# Tuning an antibody Fv against ribosomal protein uS7c

The target was small ribosomal subunit protein uS7c (rps7) from Euglena longa.

Target sequence: MSTRKLQKRKILPNDSIYNSLLVSQTINKILSKGKKNIARYIFYKSMQNIEKIKNENPLDIFKKAVDNATPSIELRTQKRKKGQISKISIKTKLERRNKIALKFIINSAKKRSEKNIIQKLQGEILDAYNNTGAAVQKKEEIEKSKSPVNNNKKFISKNKKSKNKKQKKRLKRKKNIY

Starting Fv, numbered sequentially along each chain: VH: QITLKESGPTLVKPTQTLTLTCTVSGFSLSSYYVHWIRQPPGKALEWLGVIYYSGSTDYNAAFMSRLTITKDNSKNQVVLTMNNMDPVDTATYYCARDYYDLRGYYFDYWGQGTLVTVSS VL: DIQMTQSPSSLSASVGDRVTITCKASQDISNYVAWYQQKPGKAPKLLIYAASSLQSGVPDRFSGSGYGTDFTFTISSLQPEDIATYFCQQYDDLPYTFGQGTKLEIK

This is the structural model for those sequences.
């Protein structure tokens, strides 16, 4: 905290298994209104499954997955006078960009076709670890955007049918072979 | 060390309700899910359903109108209730522990099974 | 529902023979197949998961392969204790479904 008078914000403790603030933040973003024990179970079980699949430290896998999904810039909604809304590109601290990546991973996992939320989350984490999947695609779309500081500019997403996008989809299918 | 055991009546009359209890040891119902699966004599296994950590369930659509699965974590028990039994429901009923991979569940430990006969 | 069609329904082989059993899924299920052994009067025992991964404690004479719709289970050198019914299970989509089984006998 700063040397100023402490603001009344709750300090988020590290998680009890990995002793990681990143893990605690992730578990909080999975939470469905007061269901924190369920969110912990979902995340820790996903991490256990990842460890079995990769035979590597699952925290290191998760950190790389988050890094791969972390944009270097953030698009923000800026209100204008009379309620008009626009988006602008800004550079932000790494901590805030990591929170964006966590949102991408969790929201993308929920949209996956696997049979349960644990498998959805582990699949998205593994894809992001390999620099593929919907969360990384969201990150790439943001990084191609030069601006929404101009209200008439569109977000950069040149063509959804790029060769790299098709190749990432094929790799994603092969990773689900286990 | 990991065990599952089915208990309950072995004879049920048509239209009656079957209640079976699966008692587990060697693992926590907070970490693994228990499924119900049955095998009619001389026929293939049929998956009935599962109860998840949160208390939510998935049921085989063919049985879901008659089927309820509940659990009690403190007693290490998963309970199957099946209404309106019919002679075609005669089967050996198993509870089984799941094992995860990326796409779903398959069953690494099974109870010994209990034969339930439905007849007048 | 995904149908699992298993072939053959019964099989007779000698000790030391290579035994092959197949399962065909009614739709693409990637590698989400498990194989079980069930001896008379006993509960099923898991042998193979993810089409080709050997369960812990299972002898390496058992193996599996396949992807998509066509899956194969193999015993490389049949032993007397392998008398059982073998069956596949898909776990790609609910409800989970099982093959009808292959009864394996020794000549």
């Amino acid at each position: 905290m700063s040397t100023r008078k402490l603001q009344k914000r709750k300090i988020l403790p590290n998680d009890s298994i990995y002793n990681s603030l990143l893990v605690s933040q992730t578990i909080n973003k999975i939470l469905s209104k007061g269901k924190k024990n369920i969110a912990r179970y979902i995340f820790y079980k996903s991490m256990q499954n990842i460890e079995k699949i990769k035979n590597e430290n699952p925290l290191d896998i998760f950190k790389k997955a988050v890094d791969n999904a972390t944009p270097s810039i953030e698009l923000r909604t800026q209100k204008r006078k009379k309620g008009q809304i626009s988006k602008i590109s800004i550079k932000t601290k790494l901590e805030r960009r990591n929170k964006i990546a966590l949102k991408f991973i969790i929201n993308s996992a929920k949209k996956r076709s696997e049979k349960n939320i644990i498998q959805k989350l582990q699949g998205e984490i593994l894809d992001a670890y390999n620099n593929t999947g919907a969360a990384v695609q969201k990150k790439e779309e943001i990084e191609k955007s030069k601006s929404p500081v101009n209200n008439n500019k569109k977000f950069i997403s040149k063509n959804k049918k790029s060769k790299n996008k098709k190749q990432k989809k094929r790799l994603k299918r092969k990773k689900n072979i286990y | 060390q990991i065990t599952l055991k089915e208990s309950g009546p072995t004879l049920v009359k048509p239209t009656q309700t079957l209640t079976l209890t699966c008692t587990v040891s060697g693992f926590s119902l907070s970490s693994y899910y228990v499924h119900w699966i049955r095998q009619p004599p001389g026929k293939a296994l049929e998956w009935l359903g599962v109860i998840y950590y949160s208390g939510s369930t998935d049921y085989n659509a063919a049985f879901m109108s008659r089927l309820t699965i509940t659990k009690d974590n403190s007693k290490n028990q998963v309970v199957l209730t099946m209404n309106n039994m019919d002679p075609v429901d005669t089967a050996t009923y198993y509870c089984a522990r799941d094992y995860y991979d990326l796409r779903g569940y398959y069953f690494d430990y099974w109870g010994q099974g209990t034969l339930v006969t439905v007849s007048s | 529902d995904i149908q699992m069609t298993q072939s053959p329904s019964s099989l007779s082989a000698s000790v030391g023979d290579r035994v092959t059993i197949t399962c065909k899924a009614s739709q693409d299920i990637s590698n989400y197949v498990a194989w079980y052994q069930q001896k008379p009067g006993k509960a099923p025992k898991l042998l193979i998961y993810a089409a080709s991964s050997l369960q812990s404690g299972v002898p390496d004479r058992f193996s599996g392969s396949g992807y998509g719709t066509d899956f194969t289970f193999t015993i490389s050198s049949l032993q007397p204790e392998d008398i059982a019914t073998y069956f596949c299970q898909q776990y790609d989509d609910l409800p989970y479904t099982f093959g009808q089984g292959t009864k394996l006998e020794i000549k």

All structures and effects on binding were computed predictions, not measurements.

## Step 1: Heavy-chain Y105L, light-chain D93N

These mutations replaced an aromatic ring in CDR-H3 with a branched side chain and removed a negative charge from CDR-L3. The starting Fv could not be placed reliably on the target, so neither original residue had assignable contacts.

Under Y105L/D93N, the predicted interface became neither stronger nor weaker. Placement remained uncertain, and the starting Fv stayed the working design.

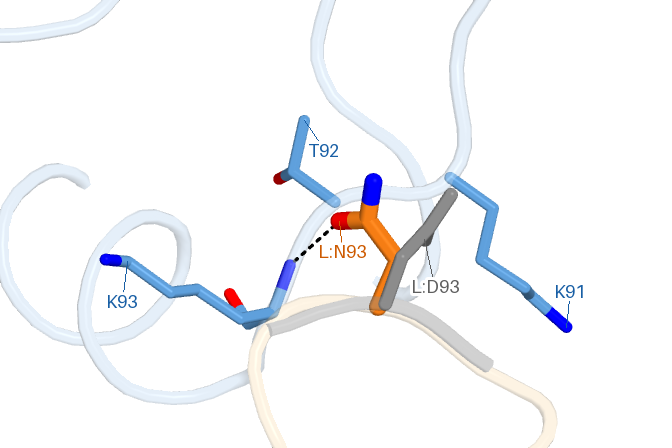
Light-chain D93N near target Lys91, Thr92 and Lys93, with the old binder overlaid on the new pose, the old side chain gray, the new one orange and target residues blue. In every panel, a dashed line is a polar contact in that particular model; the discussion ignores those that don't recur across predictions.

## Step 2: Heavy-chain L102Y, light-chain D93N

The same light-chain mutation accompanied a larger, aromatic replacement for heavy-chain Leu102 in CDR-H3, whose partners were also unknown.

Relative to the working design, L102Y/D93N left the modelled interaction equally poor. No dependable binding arrangement emerged, and neither mutation was kept.

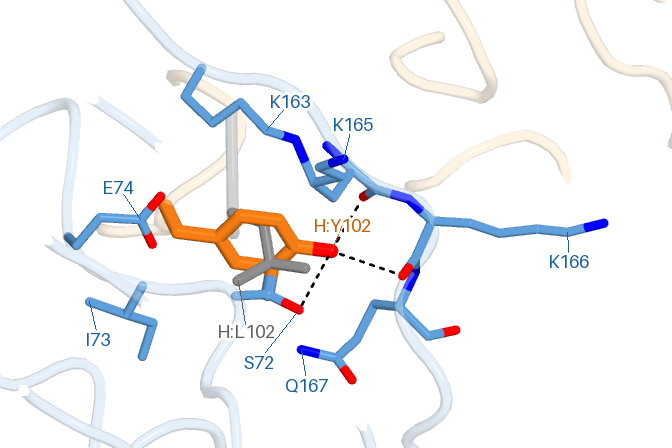
Overlay of heavy-chain L102Y near target Ser72, Ile73, Glu74 and Lys163.

## Step 3: Heavy-chain S54R, light-chain D93N

Heavy-chain Ser54, a small CDR-H2 residue with no established contacts, became a long, positively charged arginine, again alongside light-chain D93N.

Computed binding placed S54R/D93N level with the working design. The Fv still had no convincing position on the target, and both mutations were dropped.

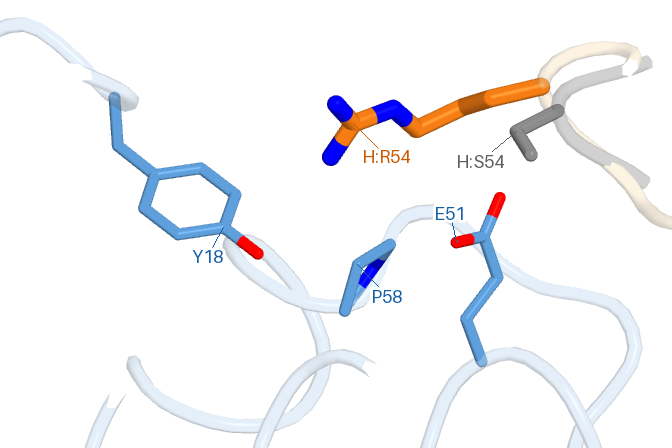
Overlay of heavy-chain S54R near target Tyr18, Glu51 and Pro58.

## Step 4: Heavy-chain Y109V

Heavy-chain Tyr109, at the end of CDR-H3 and without known partners, became a compact, beta-branched valine.

The predicted binding verdict on Y109V was a large improvement, and this variant became the working design. The Fv now had a defined position, yet heavy-chain Val109 made no consistent target contact. The effect was therefore probably indirect, perhaps through the way the base of the loop supported its tip.

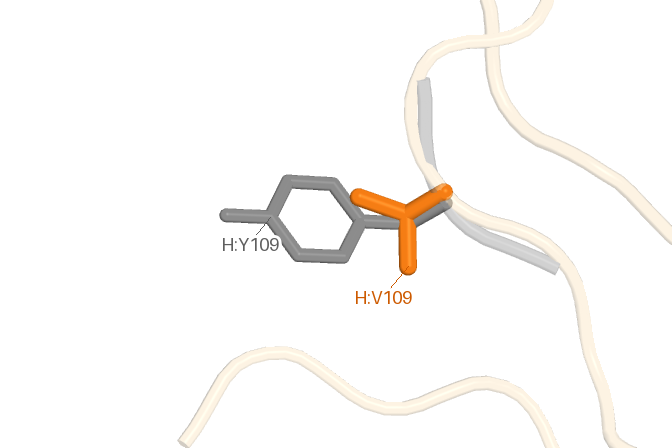
Overlay of heavy-chain Y109V, with no target residue near enough to draw.

## Step 5: Heavy-chain Y99G/V109Y, light-chain D93N

Heavy-chain Tyr99 in CDR-H3, which only grazed target Lys63, became glycine, and heavy-chain Val109 reverted to tyrosine. Light-chain Asp93, resting against target Lys93, became asparagine.

With these mutations, the modelled interface became much weaker, and they were discarded. The Fv lost its defined position. Glycine may have loosened the loop, but undoing step 4 could also have been responsible.

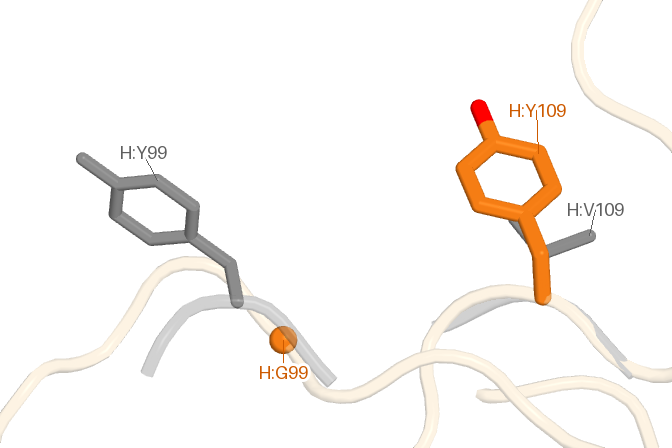
Overlay of heavy-chain Y99G/V109Y, with no target residue within drawing range.

## Step 6: Heavy-chain Y100R/V109Y, light-chain D93N

Heavy-chain Tyr100 in CDR-H3 lay against target Leu94 and hydrogen-bonded to target Asn98 and the backbone of target Glu95. It became arginine, together with heavy-chain V109Y and light-chain D93N.

Compared with the working design, the predicted interaction was far weaker, so nothing was carried forward. No trustworthy contacts remained. Arginine would plausibly substitute poorly for a ring beside leucine, although the accompanying mutations prevented assigning blame.

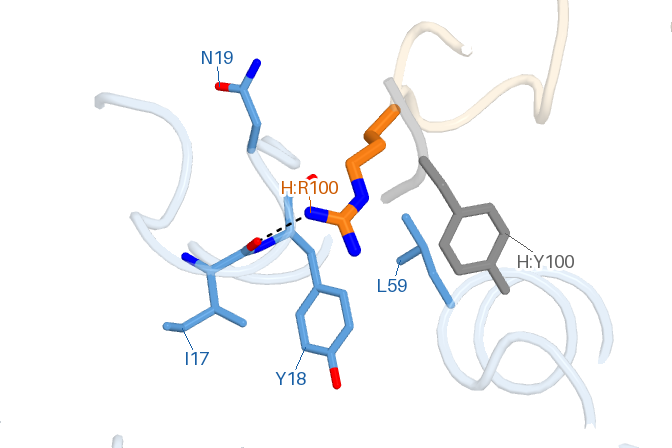
Overlay of heavy-chain Y100R near target Ile17, Tyr18, Asn19 and Leu59.

## Step 7: Heavy-chain V109Y, light-chain A50Y/D93N

Light-chain Ala50 in CDR-L2, which had no regular target partner, grew into tyrosine. Heavy-chain V109Y and light-chain D93N came with it.

The calculation placed this variant far below the working design, and it was set aside. Its placement was unreliable, leaving no contacts to separate the effect of the added bulk from that of the other mutations.

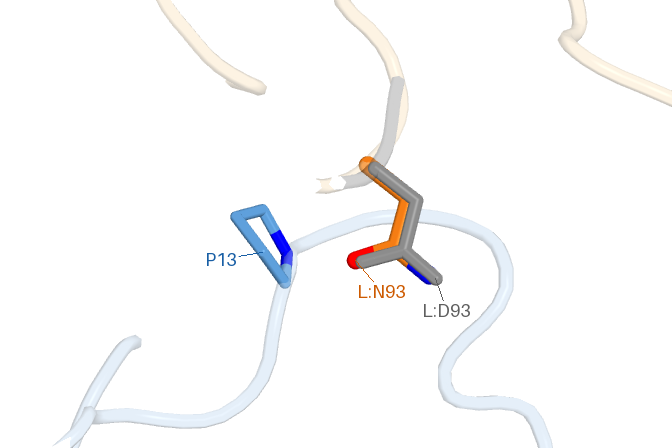
Overlay of light-chain D93N near target Pro13.

## Step 8: Heavy-chain Y52W/V109Y, light-chain D93N

Heavy-chain Tyr52 in CDR-H2, which leaned on target Leu94, became the bulkier tryptophan, with the same two companion mutations.

The computed verdict was sharply worsened binding, and the working design stood. The complex was again poorly defined. Tryptophan might have crowded the site, but the similar results of steps 5 through 8 suggested a shared cause, such as restoring heavy-chain Tyr109.

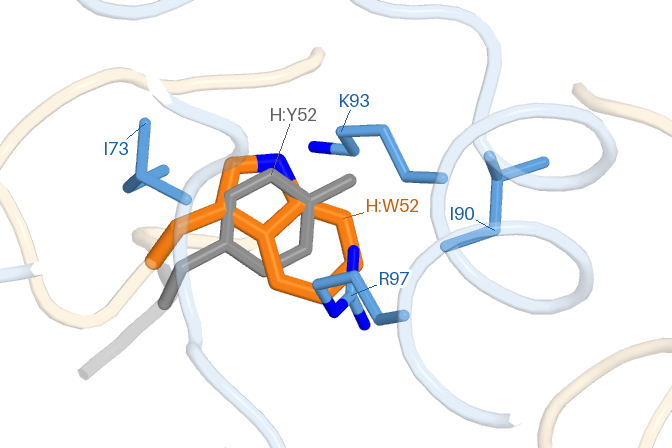
Overlay of heavy-chain Y52W near target Ile73, Ile90, Lys93 and Arg97.

## Step 9: Heavy-chain Y105F/V109Y, light-chain D93N

Heavy-chain Tyr105, another neighbor of target Leu94, lost its hydroxyl to become phenylalanine, alongside heavy-chain V109Y and light-chain D93N.

Under this combination, the predicted interface stayed about as strong, and the working design was retained. The Fv shifted, but heavy-chain Phe105 still met target Leu94, and light-chain Asn93 met target Lys93. Heavy-chain Tyr109 had no consistent partner.

Valine at that position was thus not indispensable. This variant differed from the poor one in step 1 only by phenylalanine instead of leucine at heavy-chain 105, suggesting that a ring without a hydroxyl offered another route to a defined complex.

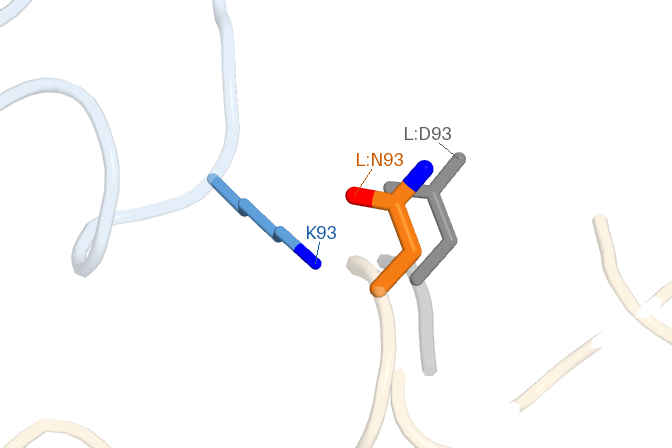
Light-chain D93N beside target Lys93.

## Step 10: Heavy-chain L102F/Y106G/F107M

In CDR-H3, heavy-chain Leu102 sat among target Leu21, Leu22, Gln25, Glu95 and Asn98, and became phenylalanine. Heavy-chain Tyr106 and Phe107, neither in sustained target contact, became glycine and methionine.

Relative to the working design, L102F/Y106G/F107M made the predicted interaction much stronger, and all three were carried forward. Heavy-chain Phe102 kept the leucine's partners and also reached target Lys99. As the Fv shifted, target Lys63 gained contact with heavy-chain Asp101 and a hydrogen bond to the backbone of heavy-chain Tyr100, which lost its bond to the target Glu95 backbone.

The larger ring probably filled this partly hydrophobic patch between helices better. However, the other two mutations could have reshaped the loop, so none earned individual credit.

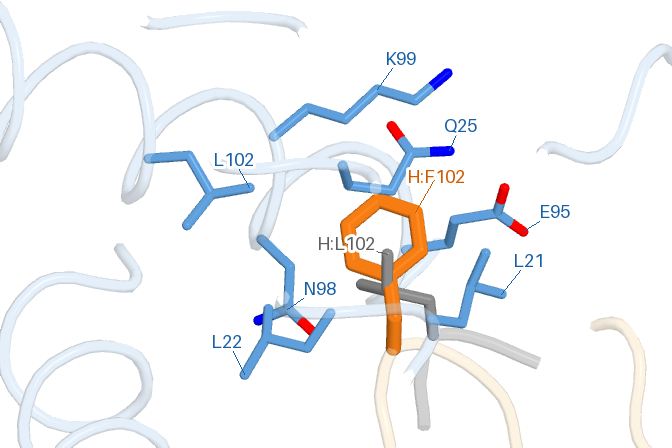
Heavy-chain L102F among target Leu21, Leu22, Gln25, Glu95, Asn98, Lys99 and Leu102.

## Step 11: Heavy-chain G55D, light-chain D93N

Heavy-chain Gly55 in CDR-H2, which had no persistent target contact, became aspartate. Light-chain Asp93, still against target Lys93, became asparagine.

The prediction put G55D/D93N roughly level with the working design, and it was not adopted. Heavy-chain Asp55 found no partner, while light-chain Asn93 moved to target Thr92. Heavy-chain Tyr100 regained its bond to the target Glu95 backbone, heavy-chain Phe102 reached target Leu102, and light-chain Asn31 touched target Lys8. Losing the hydrogen bond between the heavy-chain Ser54 backbone and target Asp67 may have offset these gains.

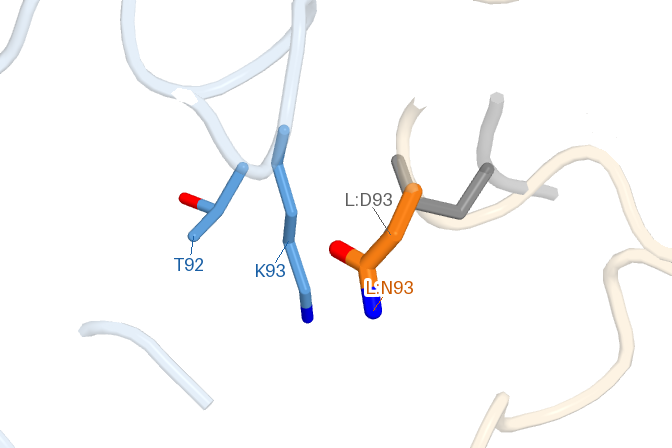
Light-chain D93N beside target Thr92 and Lys93.

## Step 12: Light-chain A50Y/D93N/L94F

Light-chain Ala50 in CDR-L2 and Leu94 in CDR-L3, neither consistently touching the target, both became aromatic. Light-chain Asp93, beside target Lys93, again lost its charge.

The modelled verdict on A50Y/D93N/L94F was essentially steady binding, so the working design remained. Light-chain Phe94 reached target Leu94 and light-chain Asn93 stayed against target Lys93, but light-chain Tyr50 found no partner. Elsewhere, heavy-chain Tyr52 met target Asp67, heavy-chain Tyr100 hydrogen-bonded to target Asn98, and light-chain Asp28 touched target Leu6. These added contacts did not explain the flat result.

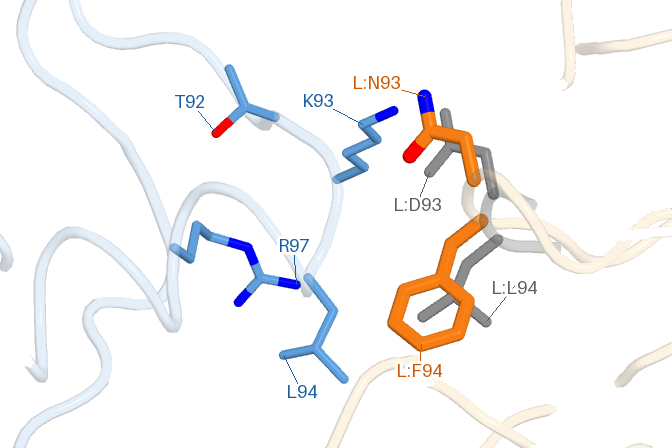
Light-chain D93N/L94F near target Thr92, Lys93, Leu94 and Arg97.

## Step 13: Heavy-chain G55D, light-chain D93N/L94F

This step combined the CDR-H2 aspartate with the CDR-L3 asparagine and phenylalanine. Of the replaced residues, only light-chain Asp93 had a regular partner, target Lys93.

Under these mutations, the predicted interface became stronger, and the variant became the working design. Light-chain Phe94 lay against target Leu94, and light-chain Asn93 retained target Lys93. Heavy-chain Asp55 remained unengaged, and the heavy-chain Ser54 backbone again lost its bond to target Asp67.

Only light-chain L94F distinguished this variant from step 11, so it helped here, plausibly by covering more of the target leucine. Step 12 suggested that the benefit depended on the surrounding sequence.

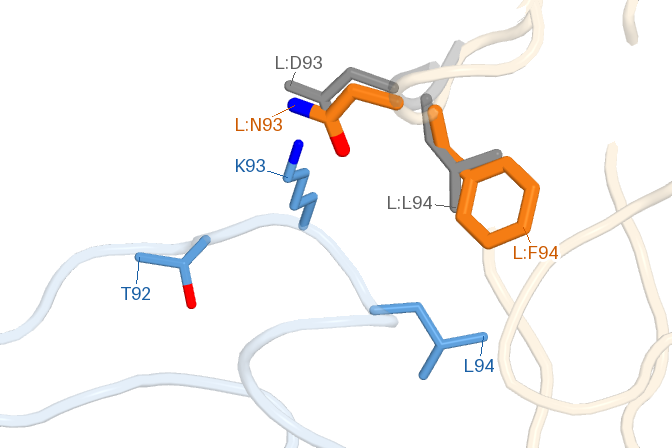
Light-chain D93N/L94F near target Thr92, Lys93 and Leu94.

## Step 14: Heavy-chain D55G/M64S/R103K

Heavy-chain Asp55 reverted to glycine and heavy-chain framework Met64 became serine; neither had held a target contact. Heavy-chain Arg103 in CDR-H3, which rested on target Leu21, became lysine.

Against the working design, D55G/M64S/R103K weakened the predicted interaction and was rejected. Heavy-chain Lys103 kept target Leu21 and formed a salt bridge with target Glu95, while the heavy-chain Ser54 backbone regained its bond to target Asp67. However, light-chain Tyr32 lost its hydrogen bond to target Glu95. The lysine may have competed for that glutamate, though indirect effects of the other mutations remained possible.

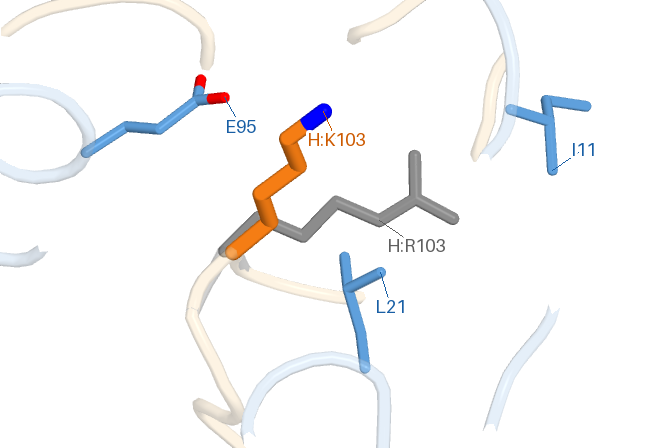
Heavy-chain R103K near target Ile11, Leu21 and Glu95.

## Step 15: Heavy-chain S30K/S31G

In CDR-H1, heavy-chain Ser30 touched target Asp60 and heavy-chain Ser31 hydrogen-bonded to it. They became lysine and glycine, respectively.

Computed binding placed S30K/S31G about level with the working design, which was kept. Heavy-chain Lys30 touched target Asp60 without forming a salt bridge, and heavy-chain Gly31 only brushed it. Heavy-chain Ser54 also lost contact with target Asp67. The CDR-H1 hydrogen bond therefore seemed dispensable, unless the added positive charge compensated.

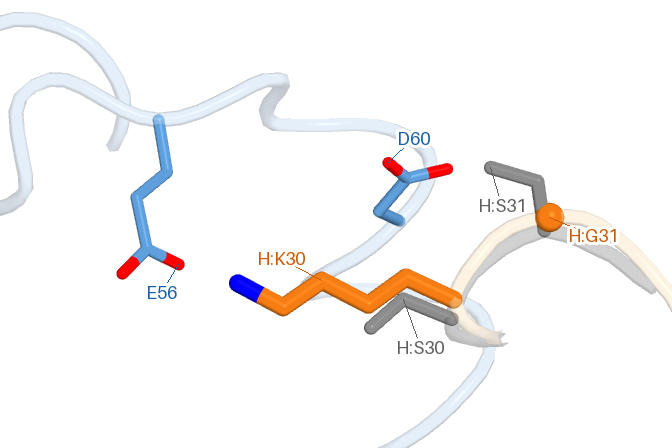
Overlay of heavy-chain S30K/S31G near target Glu56 and Asp60.

## What the target wanted from a binder

The best design came from step 13 and carried heavy-chain G55D/L102F/Y106G/F107M/Y109V and light-chain D93N/L94F. Its interface was confidently modelled, with predicted binding far better than at the start.

Final Fv: VH: QITLKESGPTLVKPTQTLTLTCTVSGFSLSSYYVHWIRQPPGKALEWLGVIYYSDSTDYNAAFMSRLTITKDNSKNQVVLTMNNMDPVDTATYYCARDYYDFRGYGMDVWGQGTLVTVSS VL: DIQMTQSPSSLSASVGDRVTITCKASQDISNYVAWYQQKPGKAPKLLIYAASSLQSGVPDRFSGSGYGTDFTFTISSLQPEDIATYFCQQYDNFPYTFGQGTKLEIK

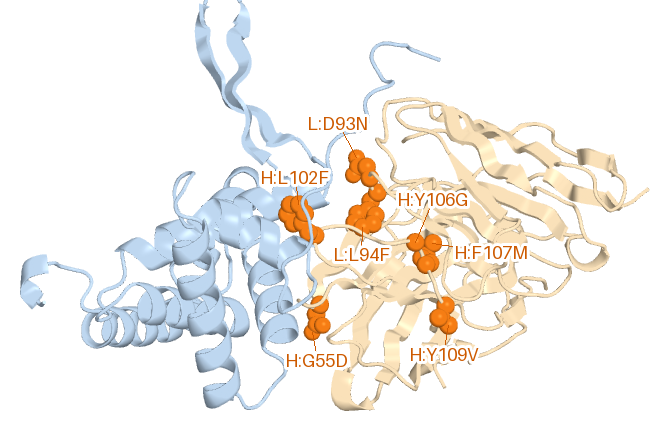
The whole final complex, with the target pale blue, the binder pale orange and side chains differing from the start as orange spheres.

The predictions favored aromatic side chains over the target's leucines. Heavy-chain Phe102 occupied the patch around target Leu21 and Leu22, flanked by heavy-chain Arg103. Heavy-chain Tyr33, Tyr52 and Tyr100 joined light-chain Phe94 around target Leu94.

The favored design also matched nearby charged and polar groups, although these pairings were not tested individually. Heavy-chain Asp58 formed salt bridges with target Lys91 and Arg97, as did light-chain Asp92 with target Lys93. Hydrogen bonds linked heavy-chain Tyr33 and the Tyr53 backbone to target Asp67, heavy-chain Tyr99 and the Tyr100 backbone to target Lys63, and light-chain Tyr32 to target Glu95. Heavy-chain Asp101 bonded to target Ser20 and the adjoining backbone.

The predictions argued against keeping tyrosine at both heavy-chain 105 and 109, a combination that never gave a defined complex. They also disfavored heavy-chain D55G/M64S/R103K despite its new salt bridge. Overall, they preferred rings on the hydrophobic patches, aspartates beside the basic residues, and a compact valine at the base of CDR-H3.